# Nanobody mutations at the surface of a FAS1 domain

The site on this target, a FAS1 domain-containing protein from Burkholderiales, poses a problem of mixed chemistry. Its strands and loops place hydrophobic side chains among acidic and basic ones, so a binder has to cover the nonpolar patches without burying charges that lack a partner.

Target sequence: MSRRLVLSALACGAMAQFAGCATTDSAPANLQALASRDAQLSTFVKLTQQAGLGDLLTGATPVTVFAPSDEAFRAVPAATLDKLAKDPEALKALLKHHAVAGVTTRASLTADTITVTTLAGTKLVLSKAGEFITVEDALVTQPDGTASNGVLHVIDRVLTPPKK

Starting nanobody sequence: QVQLQESGGGLVQAGGSLRLSCAASGSTFSIKIMGWYRQAPGKEREFVAGISNRGTTLYADSVKGRFTISRDNDTVYLQMNSLKPEDTAVYYCAAYAFFVDGSRDILEYWGQGTQVTVSS

Predicted starting complex, target first:
């Protein structure tokens, strides 16, 4: 009784009936919540909202997102970012190039190299290089950010869709 | 074809420091990732630290805050501070090169290792 019922002061616990704040999130409600609380992902979150891709991060269908950090976005020329801000379809295609249907965790990569199809219909090559996971020539810096509707990996470079 | 040469190992008292280095030679491809693994007697080889050609670093939890990896072209360094007896191992340099021709194959290279011994 004693340890669990001191809860009245803090009101946090494992059961759904506890009212109050959680000291940690066991699983964010969705990838939007996960990404929004990560300060290094502010540009990525802003761009998904600007592109009207809220369902990418909040939808019920499982998704894996490769989210470039704000530092990764600083390597993109300012003129390129300005063009994307003015071209919603190009921005949408870029962001969908960073998402894959289903859940892909670091542990699920049992082969040294796999090819996956993005929500933009494009391809990404995922590889293991020692303990690093790569997506094309980008490195995963924080793998396996987990939410109820998917997984988010932070990457150190913006992925460029192939041109045709 | 890539050859890796480690140096800087030795015997040190607990709490002391060592700096390992590893130079890669003979590569005709860009080495994208270099790093360090270690193997204590009777144990599996384990990851220590890695660094990309763009400066992205990754550390094993057991060495965070004590070890620092750095890189100058195809030479990688491991500064090991606050050494513990548990850090005693053979330290291996590793390098990973990616083909740029669309094959996405990864070539993996290893050094012969350098002994680090931390006495209590």
């Amino acid at each position: 009784m004693s340890r669990r019922l001191v809860l009245s002061a803090l009101a946090c616990g494992a059961m759904a009936q506890f009212a109050g704040c959680a000291t940690t999130d066991s699983a964010p409600a969705n990838l939007q919540a996960l990404a929004s609380r990560d300060a290094q992902l502010s540009t990525f979150v802003k761009l998904t909202q600007q592109a009207g891709l809220g369902d990418l991060l909040t939808g019920a269908t499982p998704v894996t997102v490769f989210a470039p950090s704000d530092e990764a976005f600083r390597a993109v020329p300012a003129a390129t970012l300005d063009k994307l801000a003015k071209d919603p379809e190009a921005l949408k295609a870029l962001l969908k190039h960073h998402a894959v249907a289903g859940v892909t965790t670091r542990a699920s990569l049992t082969a040294d190299t796999i090819t996956v199809t993005t929500l933009a219909g494009t391809k990404l090559v995922l590889s293991k290089a020692g303990e690093f996971i790569t997506v094309e020539d980008a490195l995963v810096t924080q793998p396996d950010g987990t939410a109820s509707n998917g997984v988010l990996h932070v990457i150190d470079r913006v992925l460029t869709p192939p041109k045709k | 074809q890539v050859q890796l040469q480690e140096s800087g190992g030795g015997l040190v008292q607990a709490g002391g420091s060592l700096r390992l280095s590893c130079a890669a030679s003979g590569s005709t491809f860009s080495i994208k990732i270099m790093g360090w693994y270690r193997q204590a007697p009777g144990k599996e080889r384990e990851f220590v630290a890695g660094i990309s050609n763009r400066g992205t670093t990754l550390y094993a939890d057991s060495v965070k805050g004590r070890f620092t990896i750095s890189r100058d072209n195809d030479t990688v360094y491991l500064q090991m501070n606050s050494l513990k007896p548990e850090d005693t191992a053979v330290y291996y340099c590793a390098a990973y090169a990616f083909f740029v021709d669309g094959s996405r194959d990864i070539l993996e290279y290893w050094g012969q290792g350098t002994q680090v011994t931390v006495s209590s």

All structures here, and all gains, losses and ties, are computed rather than measured. Each variant is made from the best design so far, called the parent, and compared with it. Mutations are always in the binder, and numbering is sequential along each chain, not by an antibody scheme.

## I33S/G50H

Our model suggests that I33S/G50H hinders recognition of the target. In CDR1, Ile33 lies against target Phe132 and Leu139, whereas serine reaches only Phe132. In CDR2, histidine packs against target Gly130 and Phe132 where glycine made little contact, but binder Ile106 loses target Ala129. The new ring may not compensate for the lost hydrophobic contact. The starting design remains the parent.

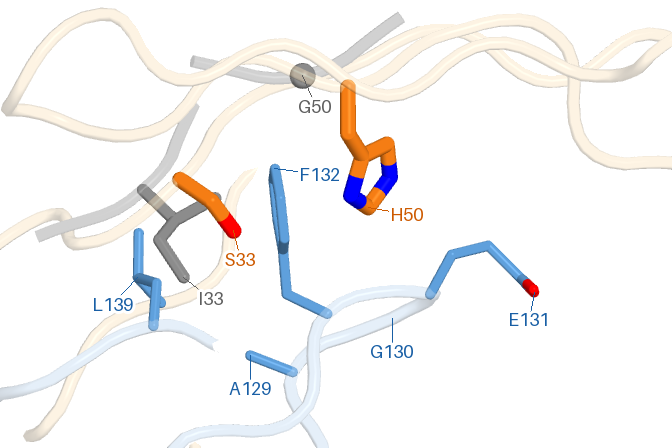
I33S/G50H near target Gly130, Phe132 and Leu139, with old side chains gray, new ones orange and target residues blue. Only one of the repeated predictions is pictured each time, with dashes for its possible hydrogen bonds; the text counts only contacts that most of the models share.

## I33L/Y96G

I33L/Y96G may render the binder far less potent than the parent, with no reliable binding arrangement predicted. Leucine reshapes the side chain facing target Phe132 and Leu139, while glycine removes the CDR3 ring covering target Ala129 and Gly130. Losing that cover is a plausible cause, though the two effects cannot be separated.

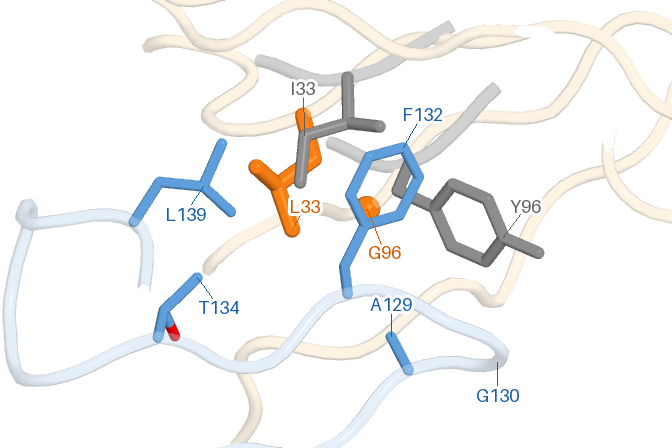
I33L/Y96G with target Ala129, Gly130, Phe132 and Leu139.

## R54N/L58K

Should R54N/L58K be adopted, the target is expected to be held more tightly. Asn54 replaces a salt bridge to target Asp156 with a hydrogen bond and removes a positive charge beside target Arg157. Lys58 gives up leucine's contact with target Phe132 and sits near the like-charged target Arg106, but hydrogen-bonds to the backbone of Glu131. Binder Phe99 also gains contact with target Glu136. Either mutation could be responsible, and both are carried forward.

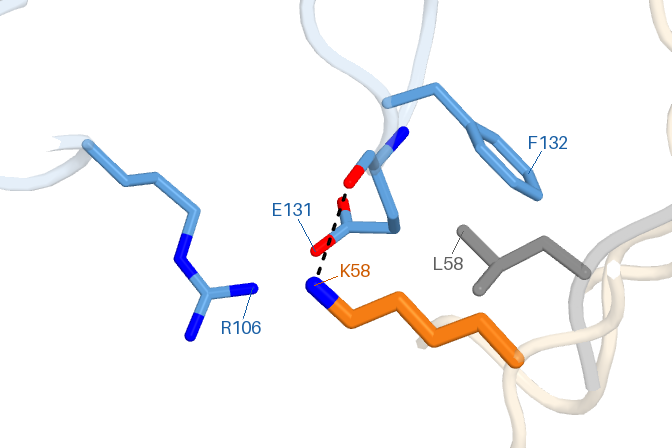
L58K with target Arg106, Glu131 and Phe132.

## T56S/T57Y

With T56S/T57Y, predicted binding comes out weaker than for the parent. Ser56 trades packing against target Thr141 for a hydrogen bond to Asp156. Tyr57 finds no lasting partner, and binder Phe99 loses target Glu136. The new bond may be worth less than the lost packing, and the parent stays.

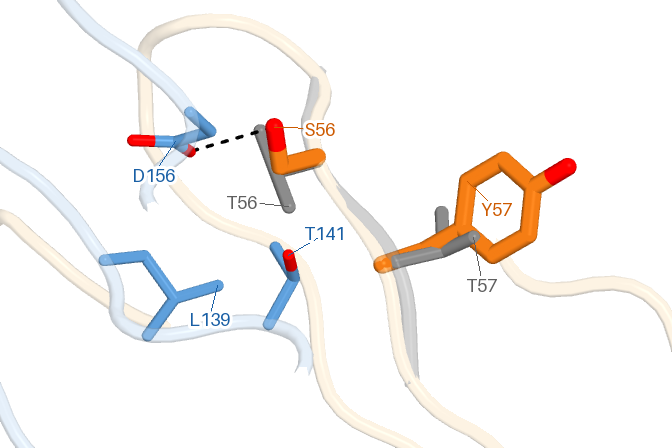
T56S/T57Y near target Leu139, Thr141 and Asp156, with the parent overlaid on the new pose.

## S52D/Y96W

Under S52D/Y96W, computed affinity for the target goes down. Trp96 keeps tyrosine's contacts with target Ala129 and Gly130, and Asp52 meets target Phe132 and Leu139 where serine only grazed the latter. A carboxylate against nonpolar residues is probably costly to strip of water. Binder Thr56, Phe99 and Ile106 also lose contacts, and the pair is dropped.

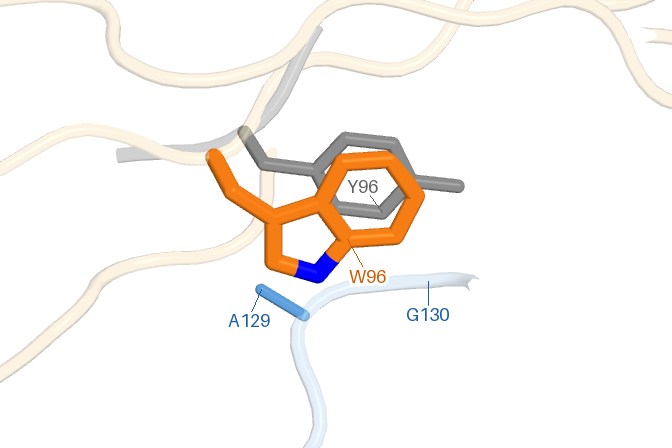
Y96W with target Ala129 and Gly130.

## K58L/I106V

Our model suggests that K58L/I106V leaves recognition of the target about unchanged. Leu58 gives up the backbone bond to target Glu131 but regains Phe132 and removes the charge near target Arg106. Val106 keeps target Ala129 and loses Ser127, while binder Phe98 gains target Leu139. These exchanges may cancel, and the parent is kept.

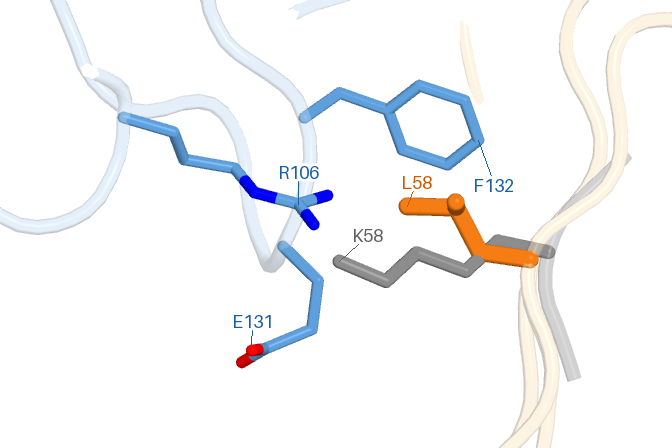
K58L with target Arg106, Glu131 and Phe132.

## S52K/Y96R

S52K/Y96R may leave the binder about as potent as the parent, according to the prediction. Lys52 extends across target Phe132 and Leu139 and bonds to the backbone of Asp137. Arg96 keeps target Ala129, loses Gly130 and bonds to the backbone of Lys128. The binder shifts, so that its Lys32 forms a salt bridge with target Asp137 while its Thr56 and Lys58 lose contacts. This looks like an alternative fit of similar quality, and it is not carried forward.

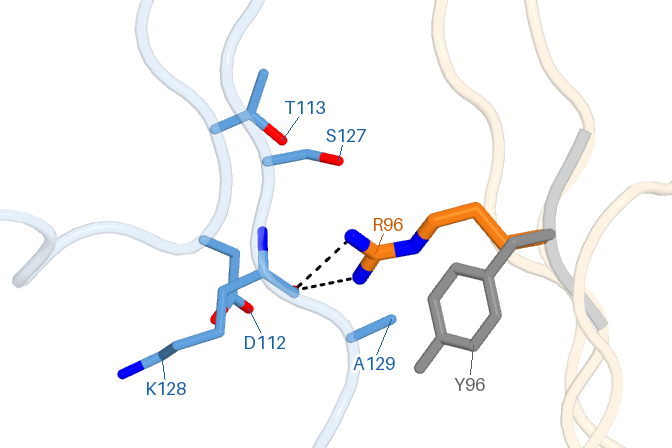
Y96R near target Ser127, Lys128 and Ala129, with the parent overlaid on the new pose.

## K58Y/Y96H

Should K58Y/Y96H be adopted, the target is predicted to be held far more weakly. Tyr58 leaves lysine's partner, target Glu131, for Phe132 and Thr141. His96 still meets target Ala129 but no longer Gly130. Both mutations withdraw contact from the same target loop, which may explain the loss. Neither is kept.

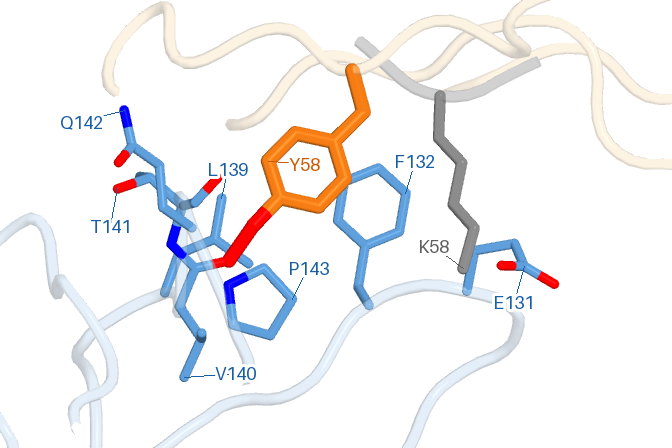
K58Y with target Glu131, Phe132 and Thr141.

## N54Q/Y96S/I106A

With N54Q/Y96S/I106A, modelled binding comes out far weaker than for the parent, and the binder cannot be placed reliably. Glutamine lengthens the amide that bonded to target Asp156. Serine and alanine remove much of the bulk covering target Ser127, Ala129 and Gly130, which may leave CDR3 too little to grip with.

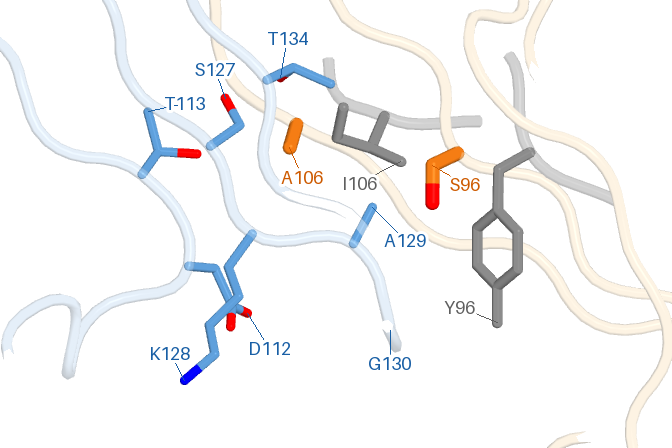
Y96S/I106A with target Ser127, Lys128, Ala129 and Gly130.

## G50K/Y96P

Under G50K/Y96P, predicted affinity falls sharply, and no dependable complex emerges. Lysine needs room near target Phe132 that glycine did not. Proline removes the ring over target Ala129 and Gly130 and restricts the binder's backbone. Crowding and distortion are both possible, but remain guesses without a trustworthy structure.

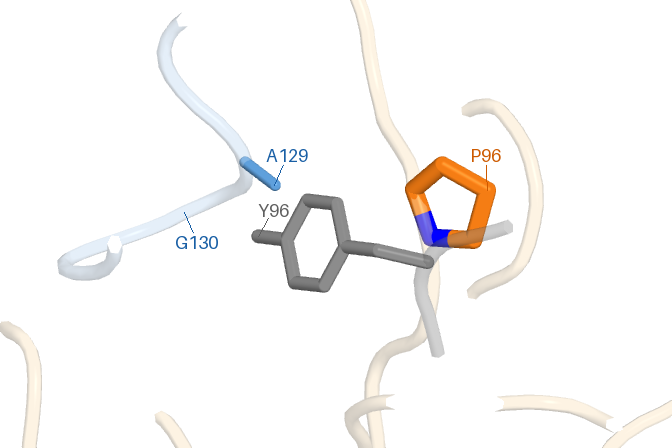
Y96P near target Ala129 and Gly130, with the variant overlaid on the parent's pose.

## S52R/Y96H/F99N

Our model suggests that S52R/Y96H/F99N severely hinders recognition, leaving the binding geometry uncertain. In the parent, Ser52 just brushes target Leu139, Tyr96 covers Ala129 and Gly130, and Phe99 rests against Glu136 and Asp137. Adding a bulky charge while shrinking two aromatic residues may disturb too much of this packing. The parent stays.

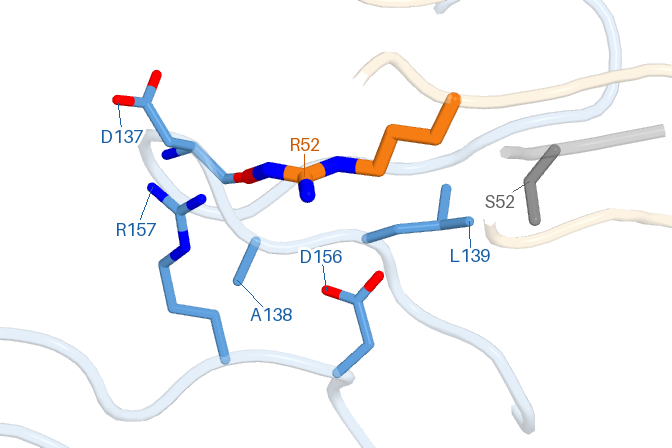
S52R with target Asp137, Leu139, Asp156 and Arg157.

## N54R/S103R

N54R/S103R may render the binder more potent than the parent, by the computed estimate. The restored Arg54 forms its salt bridge to target Asp156, again near Arg157, while Arg103, like the serine before it, has no stable target contact. Binder Phe98 gains target Ala138 and Leu139, and Lys58 loses its backbone bond to target Glu131.

Position 54 has now changed in both directions within improved variants, so these contacts do not settle which residue suits it better. This variant becomes the parent.

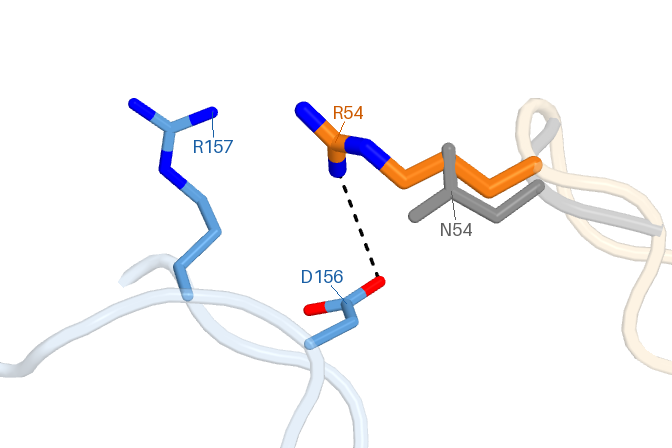
N54R with target Asp156 and Arg157.

## I33L/G50V/T56N

Should I33L/G50V/T56N be adopted, the target is expected to be held far more weakly. Leu33 adds target Ala129 to isoleucine's contacts, Val50 presses on target Phe132, and Asn56 keeps target Thr141. Binder Phe98 loses target Ala138, but the contacts hardly explain so large a drop. One possibility is that position 50 has no room for a side chain. The variant is discarded.

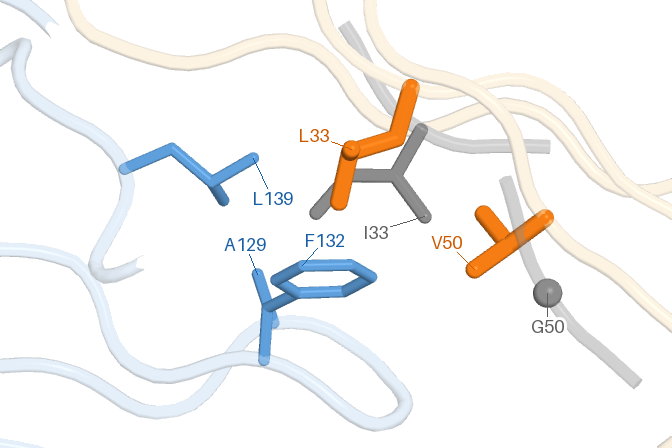
I33L/G50V with target Ala129, Phe132 and Leu139.

## G50R/S52T

With G50R/S52T, computed binding comes out far weaker than for the parent, with no convincing placement on the target. The parent's Gly50 and Ser52 only skim the patch formed by target Phe132 and Leu139. A long arginine and a branched threonine may keep CDR2 from settling against it.

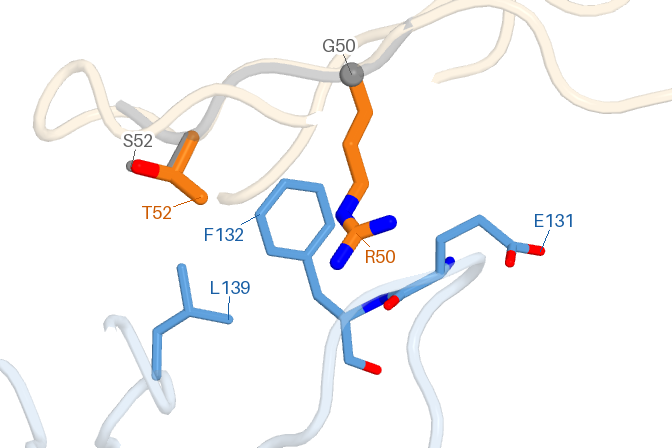
G50R/S52T near target Glu131, Phe132 and Leu139, with the variant overlaid on the parent's pose.

## R54F/T56N/Y96F

Under R54F/T56N/Y96F, modelled affinity drops steeply. Phe54 lies against target Arg157 and cannot form the salt bridge to Asp156, which instead takes a hydrogen bond from binder Asn56. Phe96 still covers target Ala129 and Gly130. The lost charge pair may matter, though Asn56 or the missing tyrosine hydroxyl could also contribute. The parent is retained.

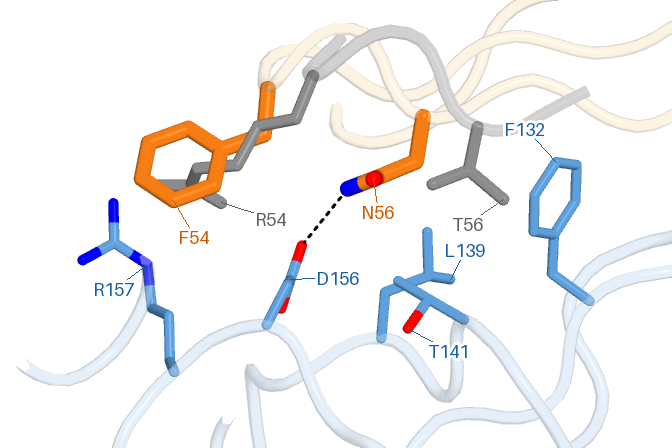
R54F/T56N with target Thr141, Asp156 and Arg157.

## S52R/R54Q

Our model suggests that S52R/R54Q greatly hinders recognition of the target. Where serine made little contact, Arg52 forms salt bridges to target Asp137 and Asp156, though close to Arg157. Gln54 exchanges the bridge to target Asp156 for a hydrogen bond to Arg157. Further polar contacts appear, but binder Thr56 loses target Thr141, and Phe98 loses target Ala138 and Leu139. The added charge pairs apparently fail to repay the lost packing, and the variant is set aside.

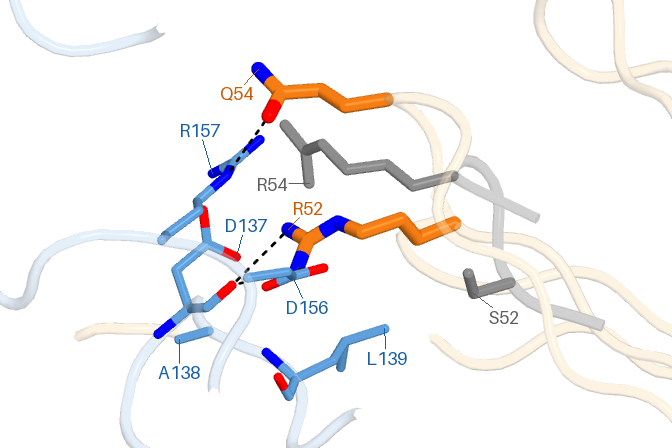
S52R/R54Q with target Asp137, Leu139, Asp156 and Arg157.

## S52A/I106S

S52A/I106S may render the binder far less potent than the parent, as modelled. Ala52 makes the same glancing contacts as serine. Ser106 gives up isoleucine's packing against target Ser127 and Ala129 and only grazes Lys128, while binder Ile33 and Phe98 both lose target Leu139. Reduced nonpolar contact is a likely cause, and neither mutation is kept.

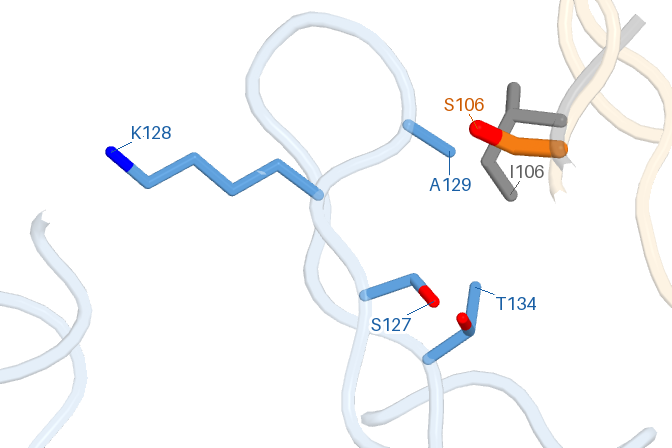
I106S with target Ser127, Lys128, Ala129 and Thr134.

## F98R/R104K/I106F

Should F98R/R104K/I106F be adopted, the target is predicted to be held more tightly. Arg98 replaces phenylalanine's packing with hydrogen bonds to target Ser127, Thr134 and the backbone of Glu136. Phe106 keeps target Ser127 and Ala129 and adds Lys128 and Thr134. Lys104 stays against target Val125 but loses the salt bridge to Glu136.

Elsewhere, binder Asp105 gains a hydrogen bond to target Thr113, Thr56 takes over target Leu139 from Ile33, and Phe99 loses its contacts. A closer match between CDR3 and the hydroxyl-bearing strands may outweigh the losses, although no mutation can be credited alone. All three are carried forward.

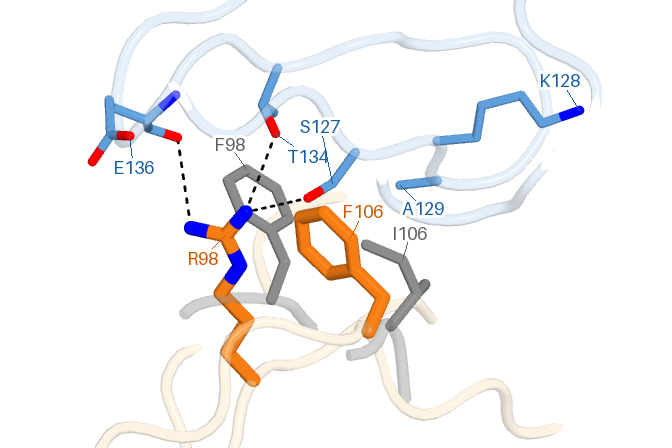
F98R/I106F near target Ser127, Ala129, Thr134 and Glu136, with the parent overlaid on the new pose.

## L58K/F98R/S103R/R104K/I106F

The best design overall differs from the start by these five mutations. It is predicted to bind far better than the starting nanobody, and its interface is modelled with confidence.

Final sequence: QVQLQESGGGLVQAGGSLRLSCAASGSTFSIKIMGWYRQAPGKEREFVAGISNRGTTKYADSVKGRFTISRDNDTVYLQMNSLKPEDTAVYYCAAYARFVDGRKDFLEYWGQGTQVTVSS

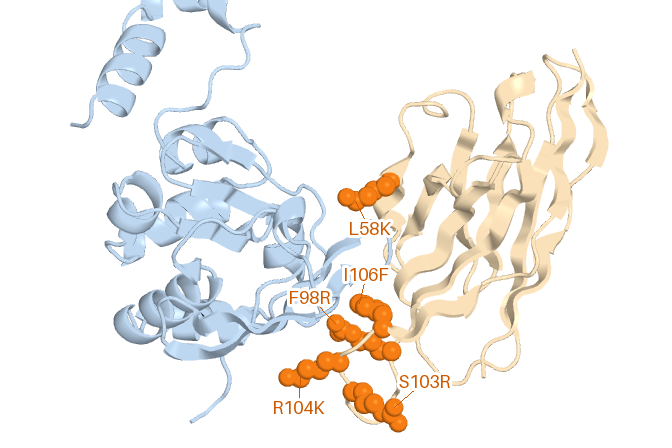
The final complex, with the target pale blue, the binder pale orange and side chains that differ from the start as orange spheres.

## What this target wants from a binder

Every variant combines mutations, so preferences at single positions are inferences. In CDR3, the predictions favor Tyr96 over target Ala129 and Gly130, and a large hydrophobic residue at 106 against target Ser127 and Ala129. The best combination joins Phe106 with Arg98, which donates hydrogen bonds to the target's hydroxyls and backbone, supported by Lys104 on target Val125 and Asp105 on target Thr113.

Around target Phe132, Leu139 and Thr141, the predictions favor Ile33 and Thr56, with small Gly50 and Ser52. Binder Phe47 and Lys58 lie against target Glu131, although leucine also appears tolerable at 58. Position 54 does best with a partner for target Asp156, either arginine or asparagine.

The predictions argue against adding a side chain at 50, shrinking 106 to alanine or serine, or trading packing for extra salt bridges around 52. Replacing Tyr96 is also best avoided: only arginine, alongside Lys52 and in a shifted pose, matches its parent.